# A minibinder against a pyrophosphokinase

A tryptophan on one of the target's helices offers its broad ring to the binder, amid a patchwork of acidic and hydrophobic side chains. The target is 2-amino-4-hydroxy-6-hydroxymethyldihydropteridine pyrophosphokinase from a Saprospiraceae bacterium. All structures and binding outcomes here are predicted, and none is measured.

Target sequence: MARIVLSLGSNIEPREKHLKKAIAEIADWSESALKVSNMYSTEPVGFRSEKDFLNLAVLFETSCSPAELLAKIHAVESKMGRIRTPGRVEDRIIDMDILFYDDLILNTDELSIPHPRLHERSFVLTPLLDIVPDLVHPILHKTIWELYDECKDLSEVRIVE

Starting minibinder, 63 residues: MKRRKRLRKELRREFFREMLRLAYALYKYLRKSPEFANLDFADLFKKLYPIAEREFERRFSNI

Here is the predicted structure of the unmutated complex.
């Protein structure tokens, strides 16, 4: 049984419905009740060049291995639709990232856990404050609060509803 | 122009950092009491965040 934290994002309408559908898929993987953060919108830095993402985080427990979890994530992303263009930023109906898998430190060509940039992203840290403010990063040895305090990402994150 | 936008973003970050840290400290204090044992920080966050957004805009509307 492992404690999992995922980051979910969508920038293709209907964004909220896409996130809710992905959460329902995660519920099928979970052996615990899901803990779901509030939903946030992130304004792009600089001049508007992209549509805002809606982001949230999900905490749950599962017996899936890291490889099995990644395969399930890819299956959901494929099922919901993704546009993959080599060498370009992809439009994603749903984007799901593994942030933490217990205290595991894993780095392969396919998967890095903890996610290597989570502590640099306001749109990741803000939802994490909702659900796991005291979680300790296994590499950085800092709580989510401490990472939030140190984060230099000035992107404006707004709560939805 | 660009310097002003950066200043506003920095002020917003500092404003939210202070507000959220205070809210978390209050939450941790209150949940020790039986009256607030079921208090959920995510719910408090959802109530306070839009208030903070309005207050920031009110105080720094000229930035």
């Amino acid at each position: 049984m492992a404690r999992i934290v995922l980051s979910l994002g969508s920038n293709i309408e209907p964004r909220e419905k896409h996130l809710k559908k992905a959460i329902a898929e995660i519920a099928d993987w979970s052996e615990s009740a899901l803990k779901v953060s509030n939903m946030y919108s992130t304004e792009p830095v600089g001049f508007r060049s992209e549509k805002d993402f809606l982001n949230l985080a999900v905490l749950f427990e599962t017996s899936c291995s890291p490889a099995e979890l990644l395969a399930k994530i890819h299956a959901v992303e494929s099922k919901m639709g993704r546009i993959r263009t080599p060498g370009r930023v992809e439009d994603r109906i749903i984007d799901m990232d593994i942030l933490f898998y217990d205290d595991l430190i894993l780095n392969t060509d396919e998967l890095s856990i903890p996610h290597p940039r989570l502590h640099e992203r306001s749109f990741v840290l803000t939802p994490l404050l909702d659900i796991v403010p005291d979680l300790v990063h296994p590499i950085l040895h800092k709580t989510i609060w401490e990472l939030y305090d140190e984060c230099k990402d000035l992107s404006e994150v707004r709560i939805v509803e | 122009m660009k310097r002003r936008k950066r200043l506003r973003k920095e002020l917003r970050r500092e404003f939210f950092r202070e507000m959220l840290r205070l809210a978390y400290a209050l939450y941790k204090y209150l949940r020790k009491s039986p009256e607030f044992a079921n208090l959920d920080f995510a719910d408090l966050f959802k109530k306070l965040y839009p208030i903070a957004e309005r207050e920031f805009e009110r105080r720094f509307s000229n930035i």

The binder's first helix runs past that tryptophan, W145, its neighbors Y148 and D149, and a target loop carrying L154 and E156. The second helix meets the target's N38, Y40, D130 and the strand from V157 to I159. Each step alters the best design so far and is compared with it. Substitutions always refer to the binder.

## The strand and the adjoining loop

Step 1, R12->Y + P50->V, is predicted to be neutral. Tyrosine keeps the arginine's hydrogen bond to the backbone of target V157 and removes a positive charge near target R158. Valine, however, loses the proline's contact with target I159. The effects may cancel, or both may be small. The starting design stays.

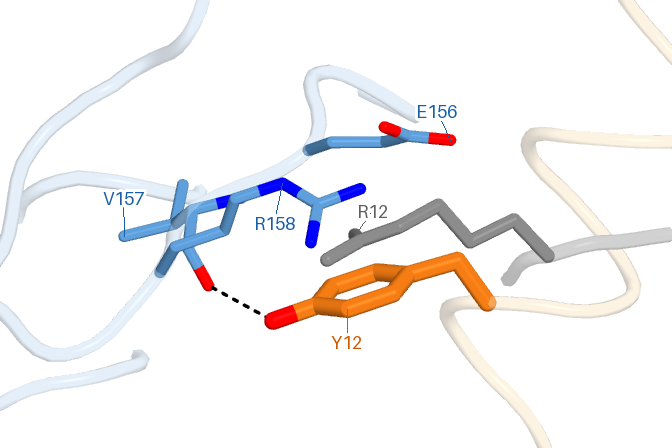
R12->Y beside target E156, V157 and R158, with the old side chain gray, the new one orange and target residues blue. Throughout, dashed lines are the polar contacts of just the one model drawn; some don't hold up in repeat predictions, and the text doesn't count them.

Step 2, R13->E + L20->V, is also predicted to be neutral, and is set aside. Glutamate cannot replace the arginine's hydrogen bonds to the target backbone at Y148 and C151, though binder R17 picks up the C151 bond, perhaps compensating. Valine still reaches target W145 and Y148, as leucine did.

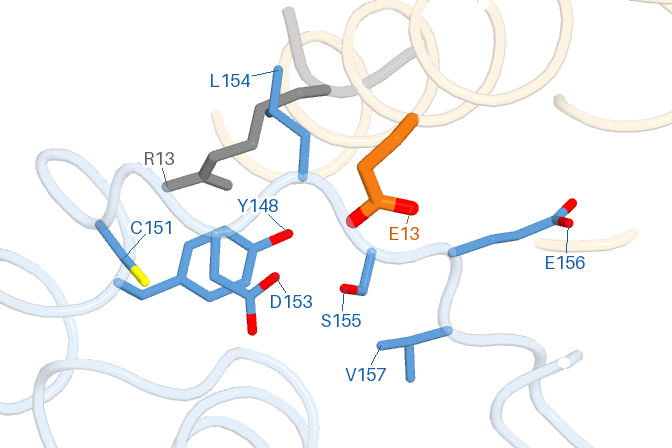
R13->E with target Y148, C151 and the stretch from D153 to V157.

With R17->K + F45->Y, step 3 is more likely to bind, by the model. Lysine keeps contact with target D149 and adds Y148. The ring at position 45 leaves target Y40, L129 and D130 for I159, while binder R13 gains a hydrogen bond to target S122 and the bonds to the target's V157 backbone disappear. This step cannot apportion credit between the substitutions. Both are carried forward.

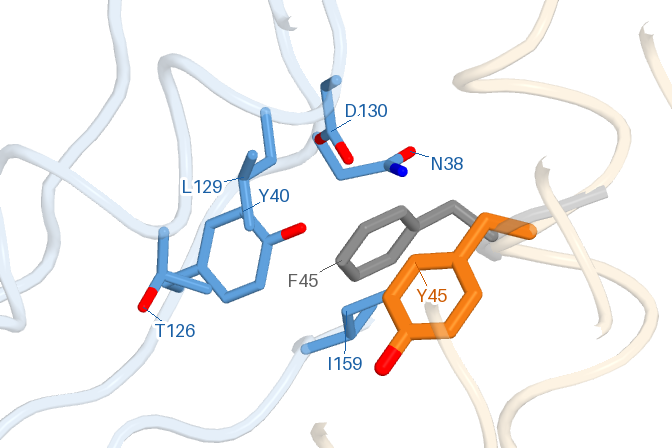
F45->Y among target N38, Y40, T126, L129, D130 and I159.

Step 4, K9->R + D40->Q, is expected to be a weaker binder and is discarded. In the best design so far, K9 forms a salt bridge with target E43 and lies against L154 and E156. Arginine trades that bridge for a hydrogen bond to the L154 backbone. Position 40 only grazes target K35 either way, so position 9 is the likelier cause, though it is not isolated.

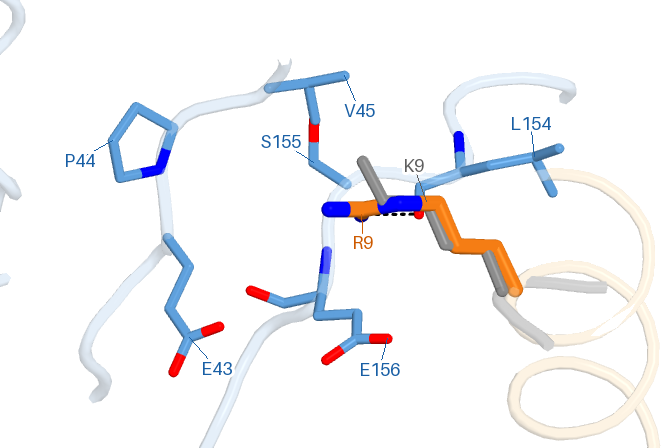
K9->R near target E43, L154 and E156.

K9->W alone, in step 5, is predicted to be strongly deleterious. Tryptophan hydrogen-bonds to target E156 but loses both E43 and L154. A slender, flexible, positive side chain seems to suit this acidic spot better than a bulky neutral ring, and K9 stays.

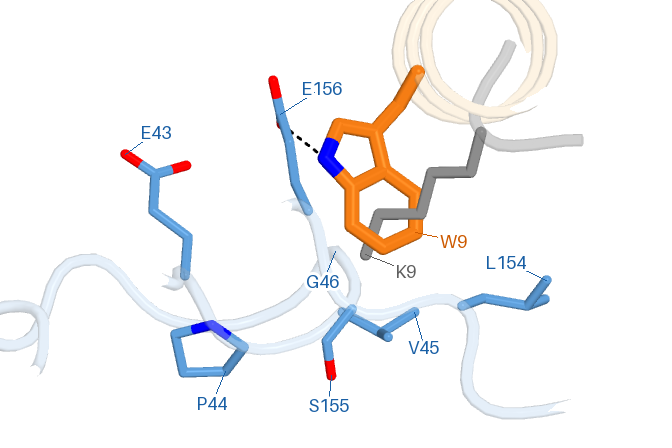
K9->W near target E43 to G46 and L154 to E156.

## The surface around target D130

Step 6, F41->Q, is predicted to be harmful and is dropped. Phenylalanine rests against target D130, whereas glutamine touches P133 and hydrogen-bonds to the L129 backbone. Farther off, binder R12 and Y49 lose contact with target R158, and binder Y45 with I159. The ring may help seat the second helix in a way that a small polar group cannot.

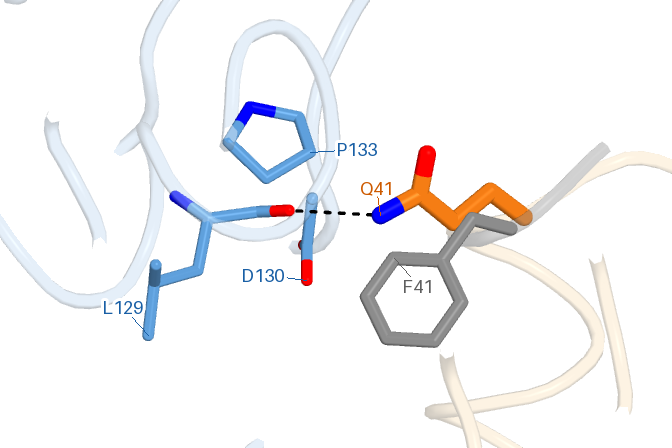
F41->Q beside target L129, D130 and P133.

Step 7, L20->R, is expected to be a stronger binder. Leucine offered only nonpolar contact with target W145 and Y148. Arginine gives up Y148 but lies along W145 and L129, hydrogen-bonds to target Y40 and forms a salt bridge with D130. Its hydrocarbon stem and charged tip plausibly satisfy both sides of this mixed patch. R20 joins the best design so far.

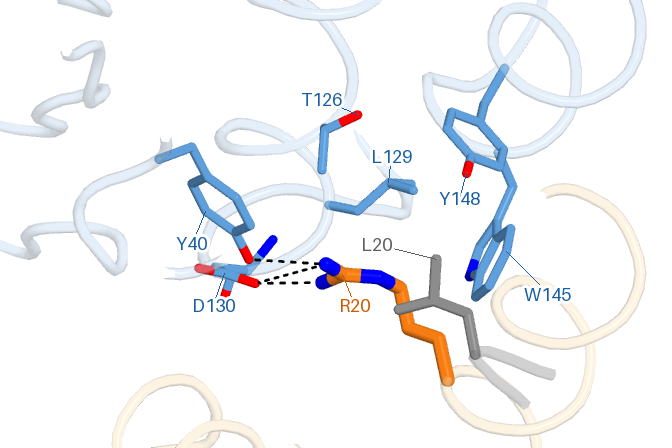
L20->R among target Y40, T126, L129, D130, W145 and Y148.

## The first helix and the connecting loop

R12->P, in step 8, makes the design less likely to bind, by the model. Arginine touches target E156 and R158, while proline makes no lasting contact. Proline also lacks the backbone NH that a helix needs, so distortion may add to the cost. R12 is retained.

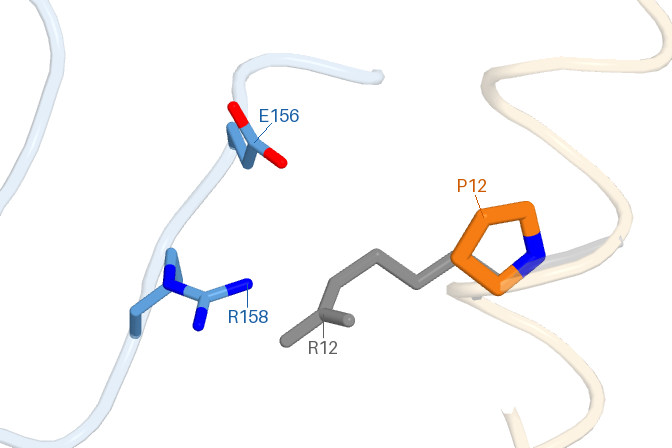
R12->P with target E156 and R158.

Step 9, D40->E, is predicted to be harmless but no improvement, and is not adopted. The longer acid turns a glancing contact with target K35 into a salt bridge, and binder R20 gains a hydrogen bond to the target's T126 backbone. An ion pair on a peripheral loop may be worth little, because water competes for both charges.

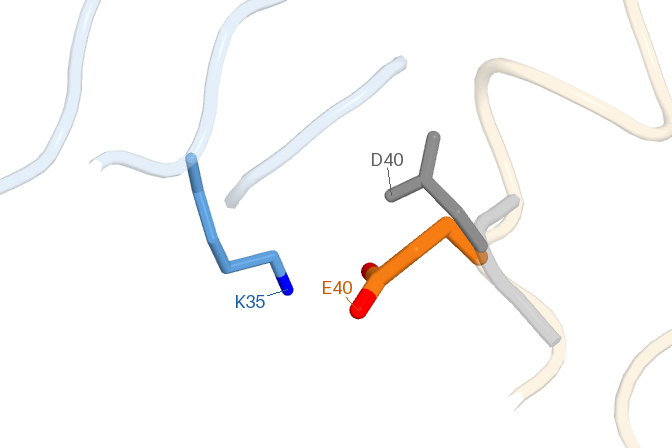
D40->E beside target K35.

Step 10, R20->P, is expected to be a much weaker binder and is rejected. Proline still touches target L129 and W145, and adds Y148, but the links to Y40 and D130 vanish. Binder R13 also loses target S122. Missing polar bonds and a disturbed helix probably both contribute.

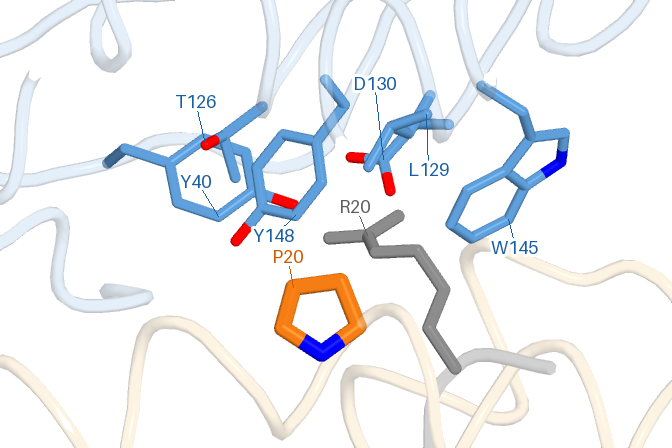
R20->P among target Y40, T126, L129, D130, W145 and Y148.

## Target R158 and the helix carrying D149

In step 11, Y49->W is predicted to be neutral. Either ring lies against target R158 and I159, so the larger one finds no new partner. Tyrosine stays.

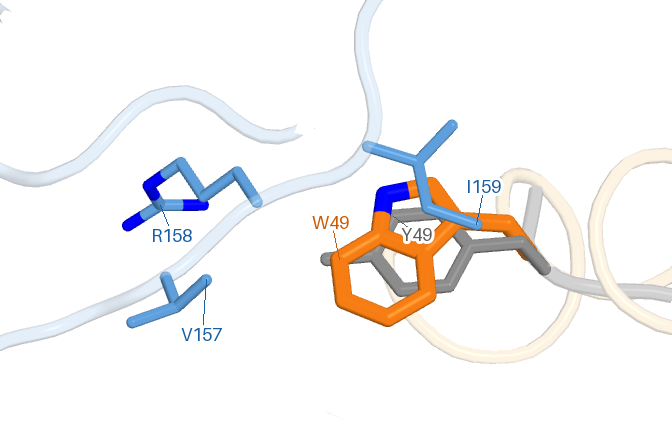
Y49->W against target V157, R158 and I159.

Step 12, K17->P + F41->L, is predicted to be deleterious. Proline keeps contact with target Y148 but loses the lysine's salt bridge to D149, and binder R13 again loses target S122. Leucine preserves contact with target D130 and adds P133. Proline within the helix is the natural suspect, but leucine cannot be cleared, and neither is kept.

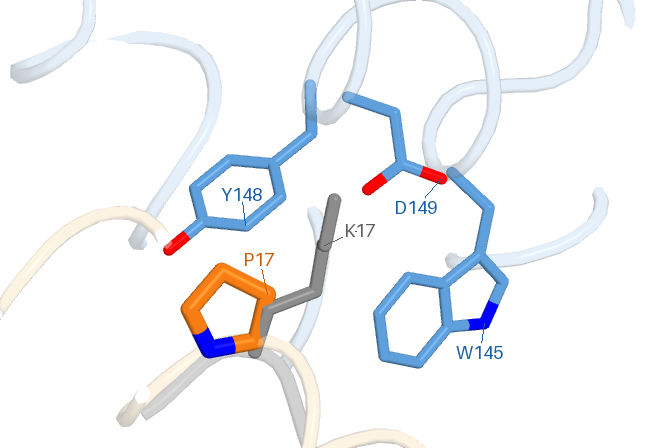
K17->P beside target W145, Y148 and D149.

The reversion K17->R, in step 13, leaves the modelled likelihood of binding about the same, so K17 remains. Both residues touch target Y148 and pair with D149. Their equivalence hints that F45->Y mattered more in step 3, although R20 has since changed the background.

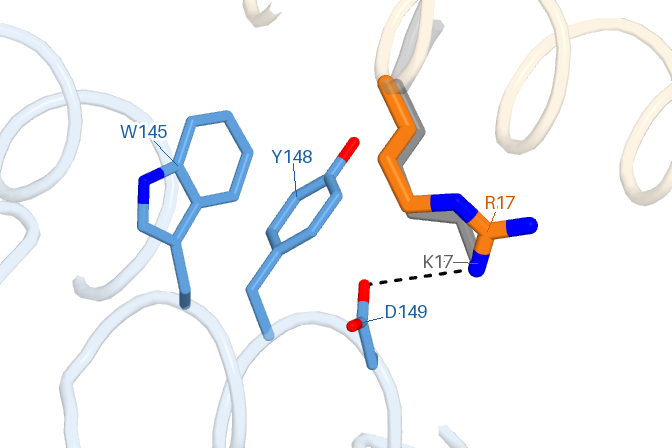
K17->R beside target W145, Y148 and D149.

## The rim and the loop around target L154

Step 14, K5->E + F36->Y, is predicted to be neutral and is not carried forward. Neither position has a persistent target contact before or after, which probably explains why even a charge reversal passes unnoticed.

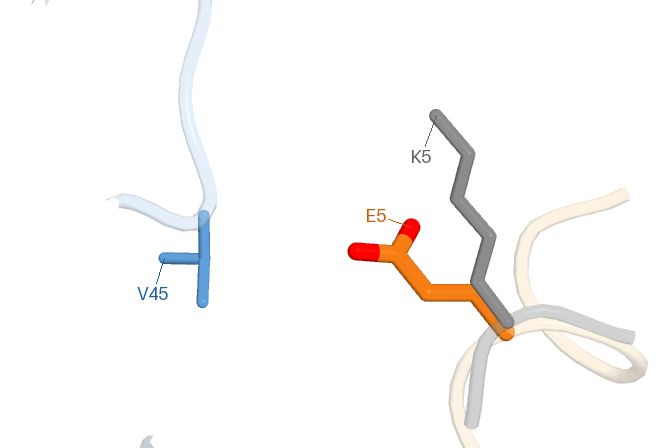
K5->E with target V45.

For step 15, R12->K + R13->K, the prediction is again neutral. K12 forms a salt bridge with target E156 but remains near the like charge of R158. K13 keeps the hydrogen bond to the target's Y148 backbone, exchanges D153 for C151 and loses S122. Lysine appears to be an adequate substitute, but the arginines stay.

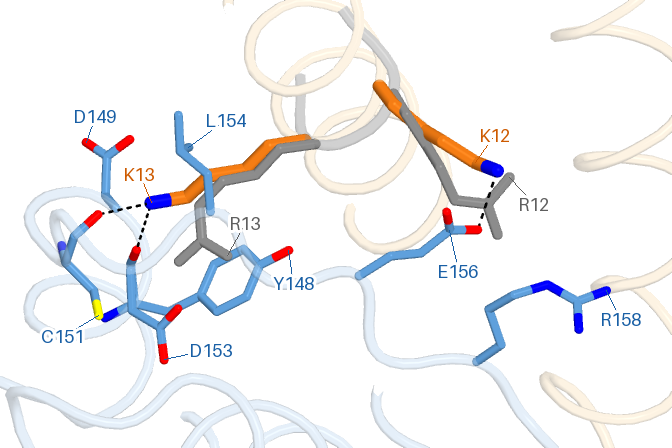
R12->K + R13->K with target Y148, D149, C151, D153, L154, E156 and R158.

Step 16, E10->D + Y49->F, is less likely to bind, by the model, and is discarded. The shorter aspartate hardly reaches target L154, and it favors helices less than glutamate does. Phenylalanine keeps the contacts with target R158 and I159 but lacks the hydroxyl. Either substitution could be responsible.

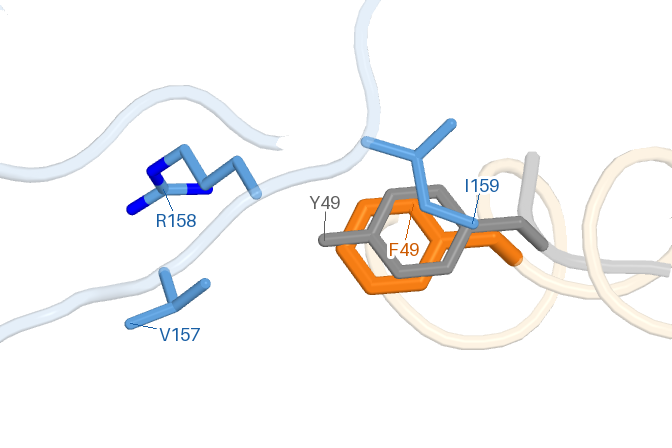
Y49->F against target V157, R158 and I159.

Step 17, R6->Q, is predicted to be harmless, with no gain, and is not kept. Glutamine only brushes target L154, where arginine lay against it. This contact also disappears in several weaker designs, but its weakening here suggests that it does not explain them.

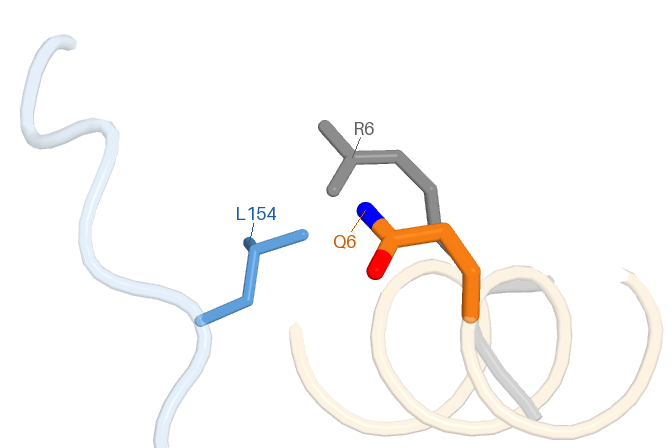
R6->Q beside target L154.

## The complex as a whole

The best design overall comes from step 7 and carries R17->K + L20->R + F45->Y. It is far more likely to bind than the start, by the model, and its interface is predicted with confidence.

Final sequence: MKRRKRLRKELRREFFKEMRRLAYALYKYLRKSPEFANLDFADLYKKLYPIAEREFERRFSNI

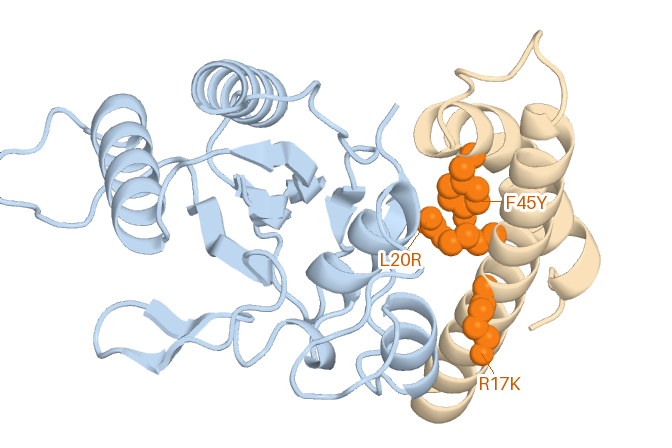
The final complex, with the target pale blue, the binder pale orange and the side chains that differ from the start shown as orange spheres.

## What this target wants from a binder

Most clearly, the predictions favor arginine at binder position 20, where one side chain can cover target W145 and L129 while reaching Y40 and D130. They favor lysine at position 9, beside the acidic loop residues, and accept lysine or arginine at 17. That residue and binder R21 both pair with target D149. Positions 12 and 13 are more permissive, tolerating several long side chains.

On the second helix, the predictions favor phenylalanine at 41 against target D130, probably tyrosine at 45 against I159, and tyrosine or tryptophan at 49 against R158 and I159. Binder E53 supplies an opposite charge for target R158, though it is never varied.

The changes to avoid, by the model, are proline within the first helix, tryptophan at 9 and glutamine at 41. Shortening E10 while removing the hydroxyl of Y49 is also disfavored. The substitutions tried at peripheral positions 5, 6, 36 and 40 bring no predicted gain, even when one adds a salt bridge.